A tyrosine sits on a helix among lysines and acidic residues, with a histidine in the loop just beyond, at this site on an excisionase family DNA binding domain-containing protein from Thermoanaerobacterium. Every structure and binding outcome here is computed, not measured.

Target sequence: MALVYTTKEAAQLLKVDIKTIYKLKDEHKLQAVKVGSKILITEQSINSYLGIIPAKTENEIRLEEENKRLKEKLRQYERHLSQIKDEILKIDIKAV

Starting antibody Fv: VH: EVQLQESGPSLVKPSQTLSLTCSVTGDSITNRSWSWIRKFPGNKLEYMGYINYNGNTLYHPSLKSRISITRDTSKNQYYLQLNSVTTEDTATYYCASGMPSVWGAGTTVTVSS VL: DIVLTQSPATLSVTPGDSVSLSCRASQSIEYNLHWYQQKSHESPRLLIKYVDDLESGIPSRFSGSGSGTDFTLSINSVETEDFGMYFCQQTWDEIPTFGGGTKLEIK

Predicted structure:
């Protein structure tokens, strides 16, 4: 379970002012989660920003690489299918 | 110095898919988040969504069923795909980065029969 | 959803006048309010970020103030190049929203 921090806590942890936390969140270098009316910064994103990488098993690394490849191939197929749909829409089919 | 340039069709028929490309120079596409923003007739701006430096996306809730933002790191490009367009999708489309602090020149897309 | 209400919708002024543009948020957004300018046939340009942080290259006649829900963009001694649309934007939400804009036009 990932821990979360308030923006004030994140600022204290990183030793920066709160506007810097909002800037990093808006640049998507820190990940925010909205809970009720509060914005919380995930510990995972703070660790990634600081270069702290948790240990992963060989199997976790392998599966992440497979997932990345499959997601990219899926995006390519979706793009090709959209192109095919657009080409079909250009065809005037009167016999049906 | 990061520069963004949109390209794609200026006219799309209703029910078709709008596909736009943003070509990025001056930085690697994996170093930043990249977004699409559109401006409707009447000067209303809408933030459509972004693709993060790690490839994850977030979309405006009203567009989530129709929108796709993807990238090709080898070409340093990212893409907008908006399915099943209607005349209400007529707008000027911008690619952007930052909050956004950097904007492309914009491309006007008209959805008309 | 956070609604940003800009007023006035149109502001007609003579070059040299000083003006203030208002943006009101439907809930507190703390400091997460930014100002953009868009001139005819141009892309939007970021002027001020986080209420009062002037973007690099923006003239010092532009300034911002406010907090929470009520925010102001001030232009001291408007120049002819300043006419155009001005938008406020909030980044409190994951998906930012923009105000409806104020048109600054020559009187």

HC and LC mark the binder's heavy and light chains, each numbered sequentially. In the starting model, LC loops meet the target's K19 to D26 stretch and its strand residues K34 and I39. HC loops surround target H28, and the HC framework touches the target between R75 and D86. Each mutant is built on the current lead, initially this design, and compared with it.

Q: Is the LC Y50S+W92F mutant predicted to bind the target more strongly?

A: No, it appears comparable. In CDR-L2, serine gives up tyrosine's contacts with target Y22, K23 and D26 and only grazes K19. In CDR-L3, phenylalanine extends tryptophan's packing on target I39 to K34, S37 and K38. LC N32 and H34 gain hydrogen bonds while LC D53 loses a salt bridge, so gains may offset losses. Neither swap is kept.

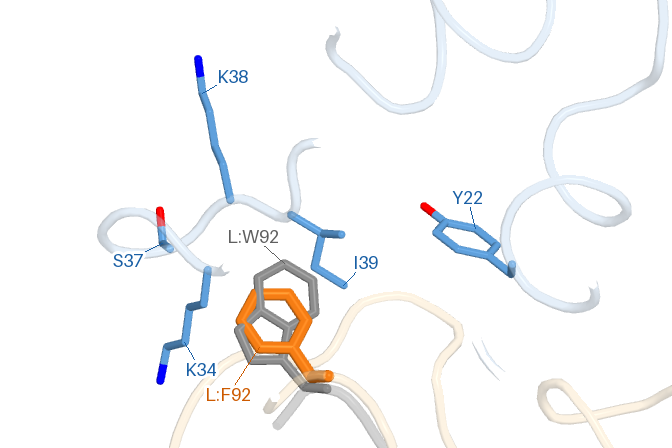
LC W92F with target Y22, K34, S37, K38 and I39, showing the old side chain in gray, the new in orange and the target's residues in blue. These views use one predicted model apiece and draw its polar contacts as dashes; some don't hold up in repeat predictions, and the text doesn't count them.

Q: Does LC E30W leave predicted binding intact?

A: No, it impairs it severely. This CDR-L1 glutamate hydrogen-bonds to target Y22, and tryptophan cannot accept that bond as a carboxylate can. No reliable pose emerges, so the cause remains an inference.

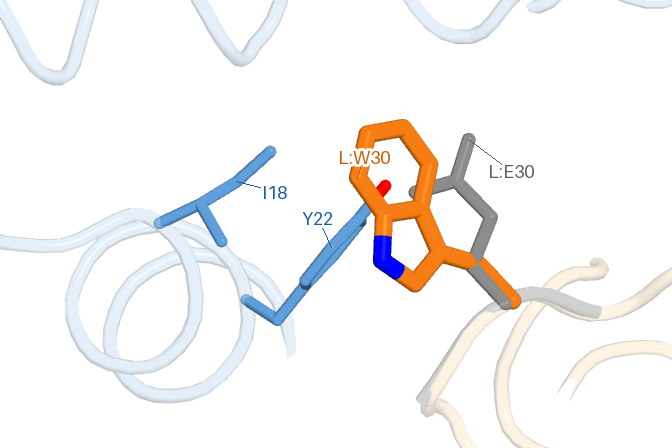
LC E30W laid onto the earlier pose, with target I18 and Y22.

Q: Is the binder predicted to be worse than the current lead after HC Y50F+N52H?

A: No, it binds about the same in the model. Both sit in CDR-H2. Phenylalanine packs on target H28 as tyrosine does, suggesting the hydroxyl is dispensable. Histidine turns a glancing contact with H28 into packing and a backbone hydrogen bond, but LC Y31 loses its packing on target K19. The lead stands.

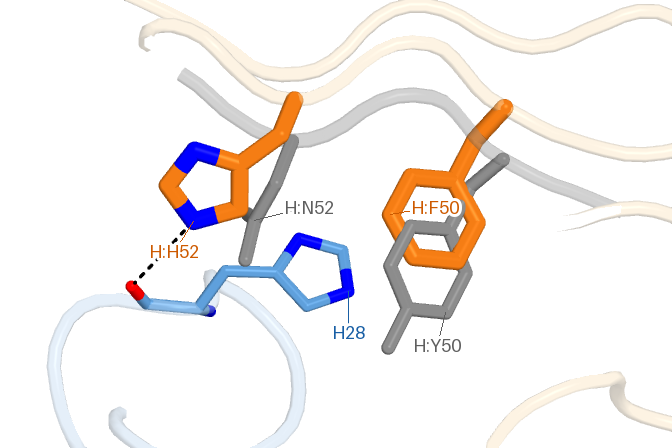
HC N52H and Y50F with target H28.

Q: Is the LC W92Q mutant predicted to bind more strongly?

A: No, it appears comparable. Glutamine still packs on target I39 and adds a hydrogen bond to the S37 backbone. LC N32 gains a bond to target K25, while LC Y31 slips off K19. A large ring seems optional here, but the swap is not kept.

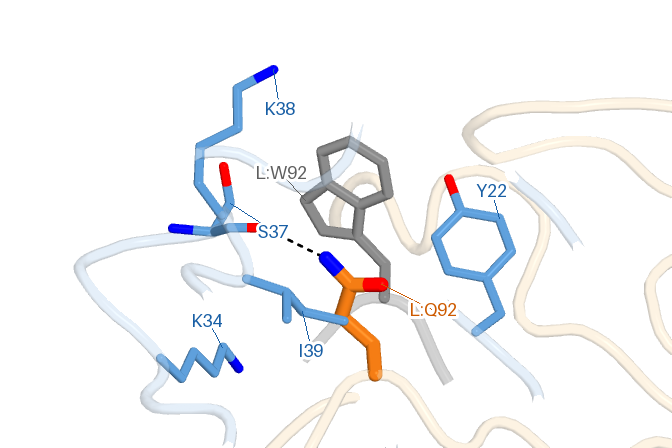
LC W92Q with target Y22, K34, S37, K38 and I39.

Q: Does HC N54D leave predicted binding intact?

A: Yes, essentially untouched. Neither side chain at this CDR-H2 position makes lasting contact with the target, so the added charge probably has no partner. The lead is unchanged.

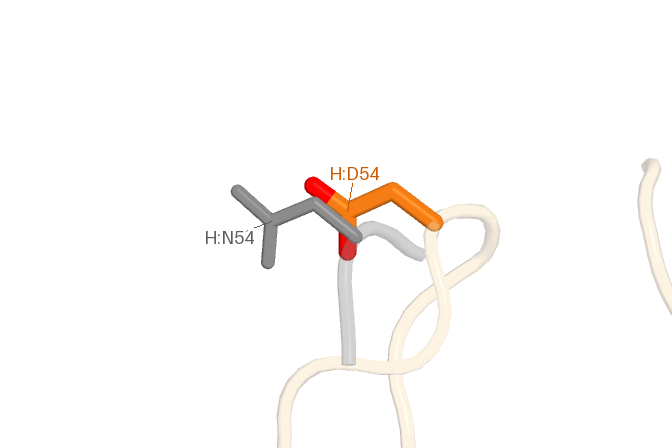
HC N54D, with no target residue near enough to draw.

Q: Is the binder expected to be worse after HC S33V?

A: No, it is predicted to bind better. The CDR-H1 serine both hydrogen-bonds to and packs against target H28, whereas valine only packs. LC Y50 also loses a bond to the target K23 backbone. A branched nonpolar group may suit the histidine ring better, though the contacts alone do not explain the gain. This mutant becomes the current lead.

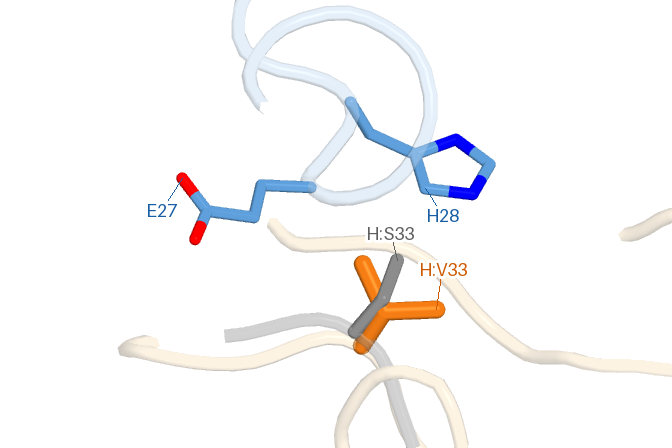
HC S33V with target E27 and H28.

Q: Is the HC M99N mutant predicted to bind more strongly?

A: No, it appears comparable. In CDR-H3, methionine only brushes target D26, while asparagine packs against it. A polar amide is a reasonable neighbour for aspartate, but the closer contact is not enough to replace the lead.

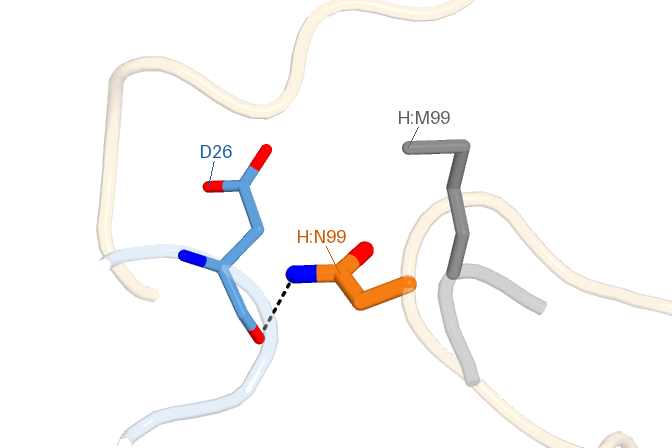
HC M99N with target D26.

Q: Does HC Y50T leave predicted binding intact?

A: No, it impairs it. Tyrosine packs on target H28, which the shorter threonine scarcely reaches, and added packing of HC Y53 on target K29 does not compensate. Since the phenylalanine mutant holds up, the ring is probably what matters.

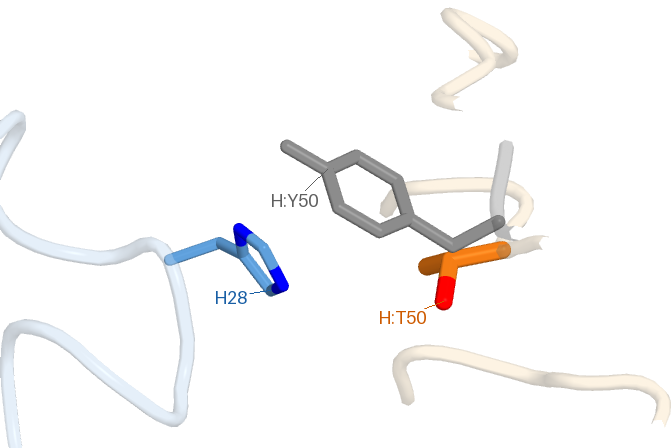
HC Y50T with target H28.

Q: Is the binder expected to be worse after LC E30T?

A: Yes, it is predicted to bind far worse, with no dependable pose. Threonine is uncharged and may be too short to preserve the bond to target Y22. With small and large replacements both faring badly, losing glutamate is a likelier cause than bulk alone.

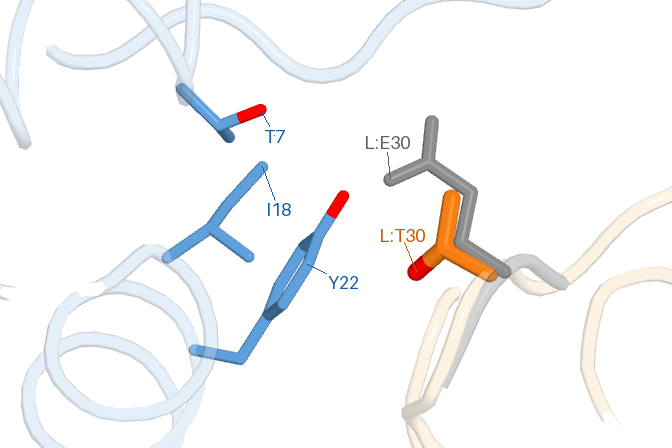
LC E30T laid onto the earlier pose, with target T7, I18 and Y22.

Q: Is the HC M99N + LC V51I mutant predicted to bind more strongly?

A: Yes, it appears to. Asparagine again packs on target D26, while CDR-L2 position 51 has no steady target contact before or after. Nearby, LC E30 and Y31 gain packing on target Y22, and LC N32 bonds to D26. Because M99N alone is neutral, isoleucine seems to contribute, alone or with it, perhaps by adjusting neighbouring loops. Both swaps enter the current lead.

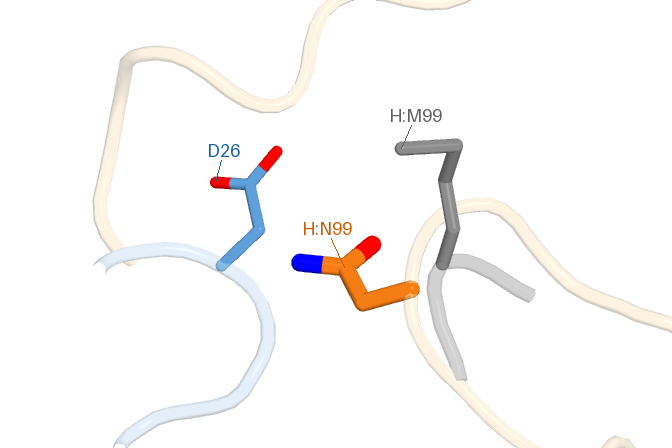
HC M99N with target D26.

Q: Does LC H34Y leave predicted binding intact?

A: No, it impairs it severely. This CDR-L1 histidine lies just within reach of target D26. The larger tyrosine may crowd that spot, but the mutant has no trustworthy pose in which to check.

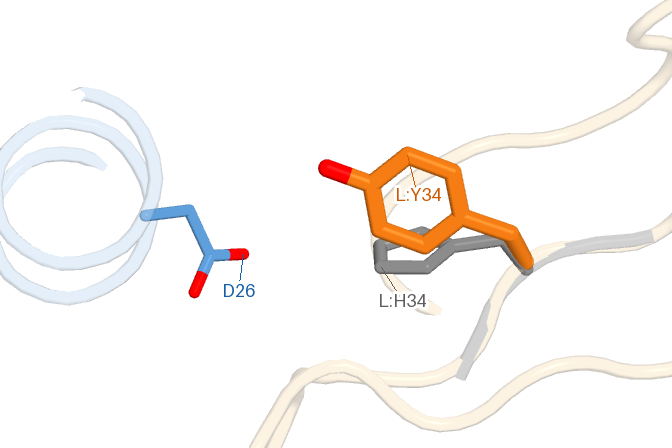
LC H34Y laid onto the earlier pose, with target D26.

Q: Is the binder expected to be worse after HC N52L?

A: No, predicted binding is about the same. Leucine packs on target H28 where asparagine only grazes it, and HC Y50 gains a hydrogen bond to H28, but HC V33 loses its packing there. Contacts seem merely redistributed, and the lead stays.

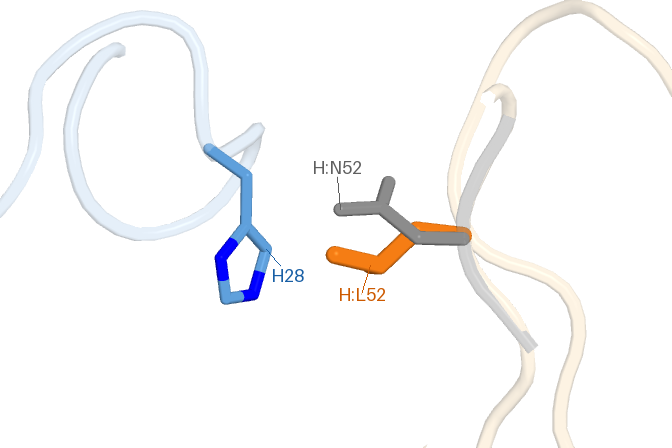
HC N52L with target H28, the old binder laid onto the new pose.

Q: Is the LC Y50A+T91K mutant predicted to bind more strongly?

A: No, it appears far weaker and finds no convincing pose. In the lead, LC Y50 packs along target K19, Y22, K23 and D26, while LC T91 in CDR-L3 hydrogen-bonds to K25 and D26. Alanine removes the ring, and lysine puts a long, positive side chain near target K25. Neither can be blamed alone, especially as serine at LC 50 is tolerated alongside W92F.

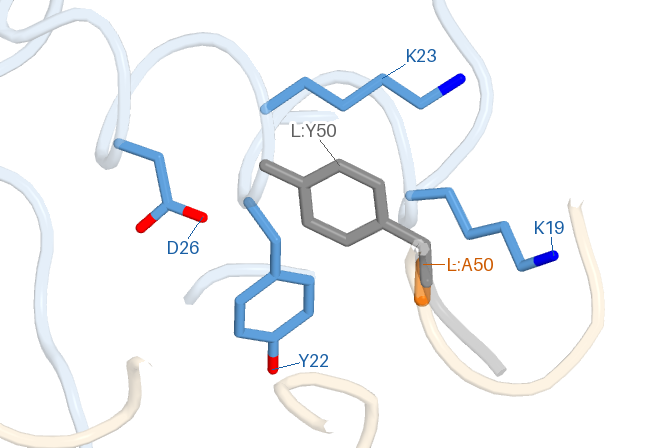
LC Y50A laid onto the earlier pose, with target K19, Y22, K23 and D26.

Q: Does LC D93Q leave predicted binding intact?

A: No, it impairs it. The CDR-L3 aspartate forms a salt bridge with target K34, which neutral glutamine hardly touches. A new bond from framework HC T17 to target D86 does not make up for it, suggesting the charge pair matters.

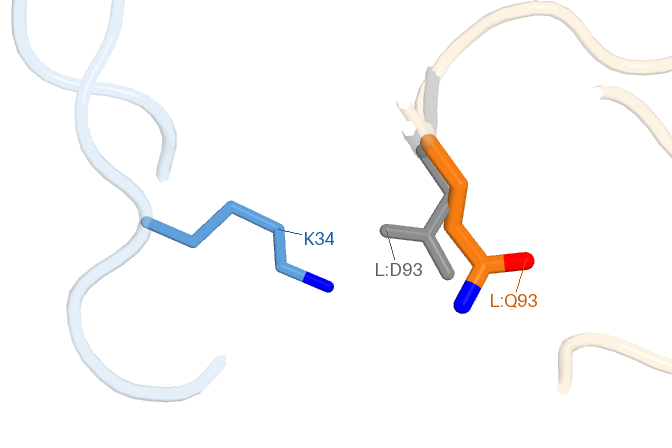
LC D93Q with target K34, the old binder laid onto the new pose.

Q: Is the binder expected to be worse after LC N32S?

A: No, it is predicted to bind better. The CDR-L1 asparagine packs on target Y22 and bonds to D26, whereas serine only skims Y22. HC N52 gains packing on target H28, and LC Y50 loses packing on D26. These contacts do not account for the gain, though a smaller residue may ease the fit. The swap joins the current lead.

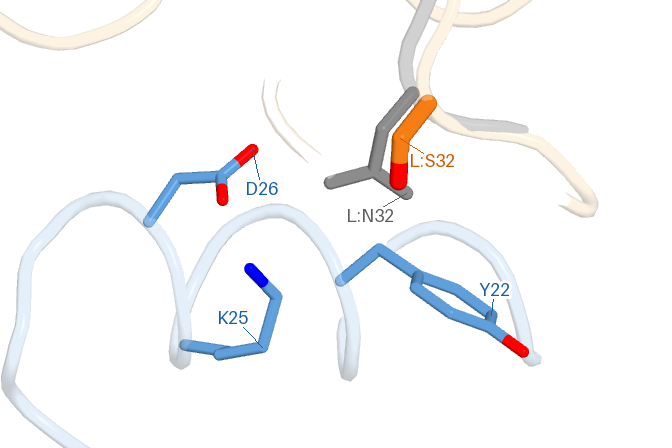
LC N32S with target Y22, K25 and D26.

Q: Is the HC Y53D + LC E30G mutant predicted to bind more strongly?

A: No, it appears weaker. The CDR-H2 tyrosine packs on target H28 and bonds to its backbone, while aspartate makes no lasting contact. Glycine gives up glutamate's bond and packing on target Y22. Either loss could explain the drop, though why it is milder than with LC E30W or E30T is unclear.

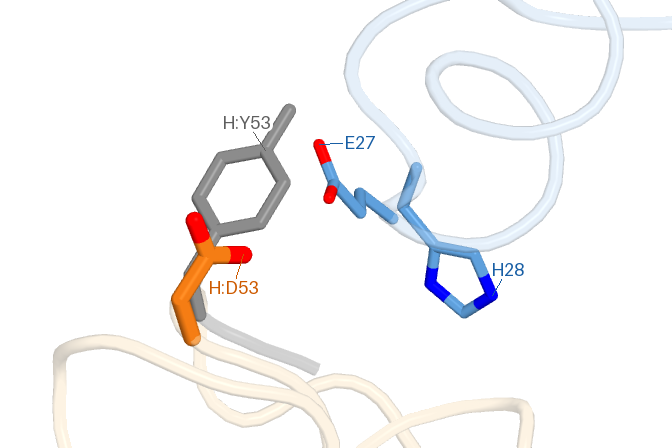
HC Y53D with target E27 and H28.

Q: Does LC Y50D+W92V leave predicted binding intact?

A: No, it impairs it severely. Aspartate replaces tyrosine's helix contacts with a negative charge close to target D26, a likely repulsion. Valine keeps packing on target K34 and I39 but loses tryptophan's contacts with K25, S37 and K38. The pose shifts, and the two swaps' effects cannot be separated.

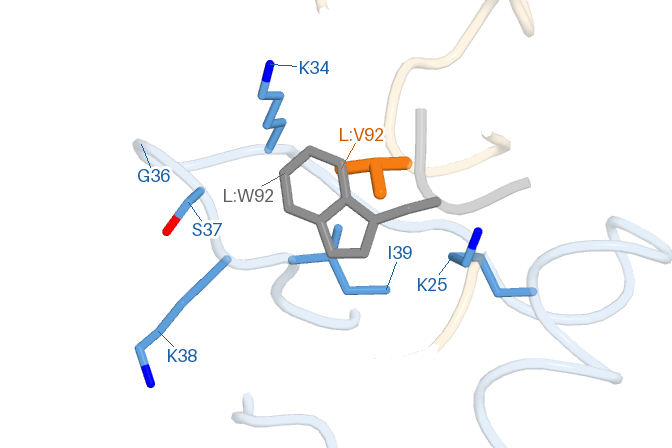
LC W92V with target K25, K34, G36, S37, K38 and I39.

Q: Is the binder expected to be worse after HC N99Y + LC E30F?

A: Yes, it is predicted to bind far worse. Tyrosine still packs on target D26 and phenylalanine on Y22, but the hydrogen bond to Y22 disappears, as does HC N52's packing on target H28. This fits a need for glutamate at LC 30, although the bulkier HC 99 may share responsibility.

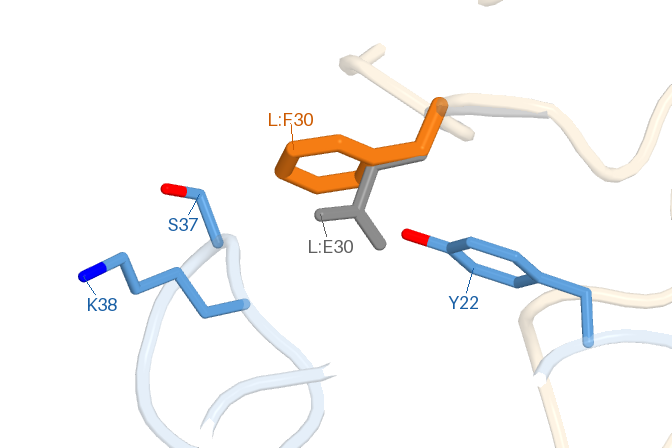
LC E30F with target Y22, S37 and K38, the old binder laid onto the new pose.

The best design carries HC S33V+M99N and LC N32S+V51I. It is predicted to bind far better than the start, with moderate confidence in the modelled interface.

Final sequence: VH: EVQLQESGPSLVKPSQTLSLTCSVTGDSITNRVWSWIRKFPGNKLEYMGYINYNGNTLYHPSLKSRISITRDTSKNQYYLQLNSVTTEDTATYYCASGNPSVWGAGTTVTVSS VL: DIVLTQSPATLSVTPGDSVSLSCRASQSIEYSLHWYQQKSHESPRLLIKYIDDLESGIPSRFSGSGSGTDFTLSINSVETEDFGMYFCQQTWDEIPTFGGGTKLEIK

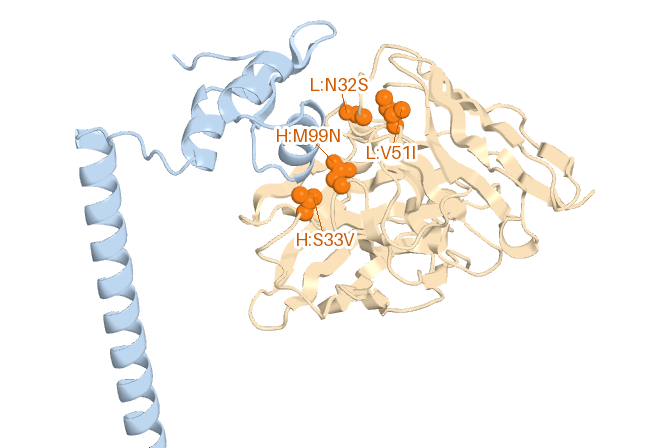
The final complex, with the target pale blue, the binder pale orange and changed side chains as orange spheres.

Along the target helix, the predictions favor glutamate at LC 30 to hydrogen-bond with Y22, a small serine at LC 32 and isoleucine at LC 51. LC Y31 and Y50 supply packing, LC D52 and D53 pair with target K19, and LC T91 and HC N99 meet target D26. At the strands, they favor an acid at LC 93 opposite target K34, while LC 92 accepts tryptophan or glutamine against I39. Around target H28, they favor valine at HC 33 and a ring at HC 50, supported by HC Y53, with HC 52 more forgiving.

The predictions argue against replacing LC E30, neutralizing LC D93, shrinking HC Y50 or putting tyrosine at LC 34. On evidence from paired swaps only, they also discourage an acid at LC 50 near target D26 and lysine at LC 91.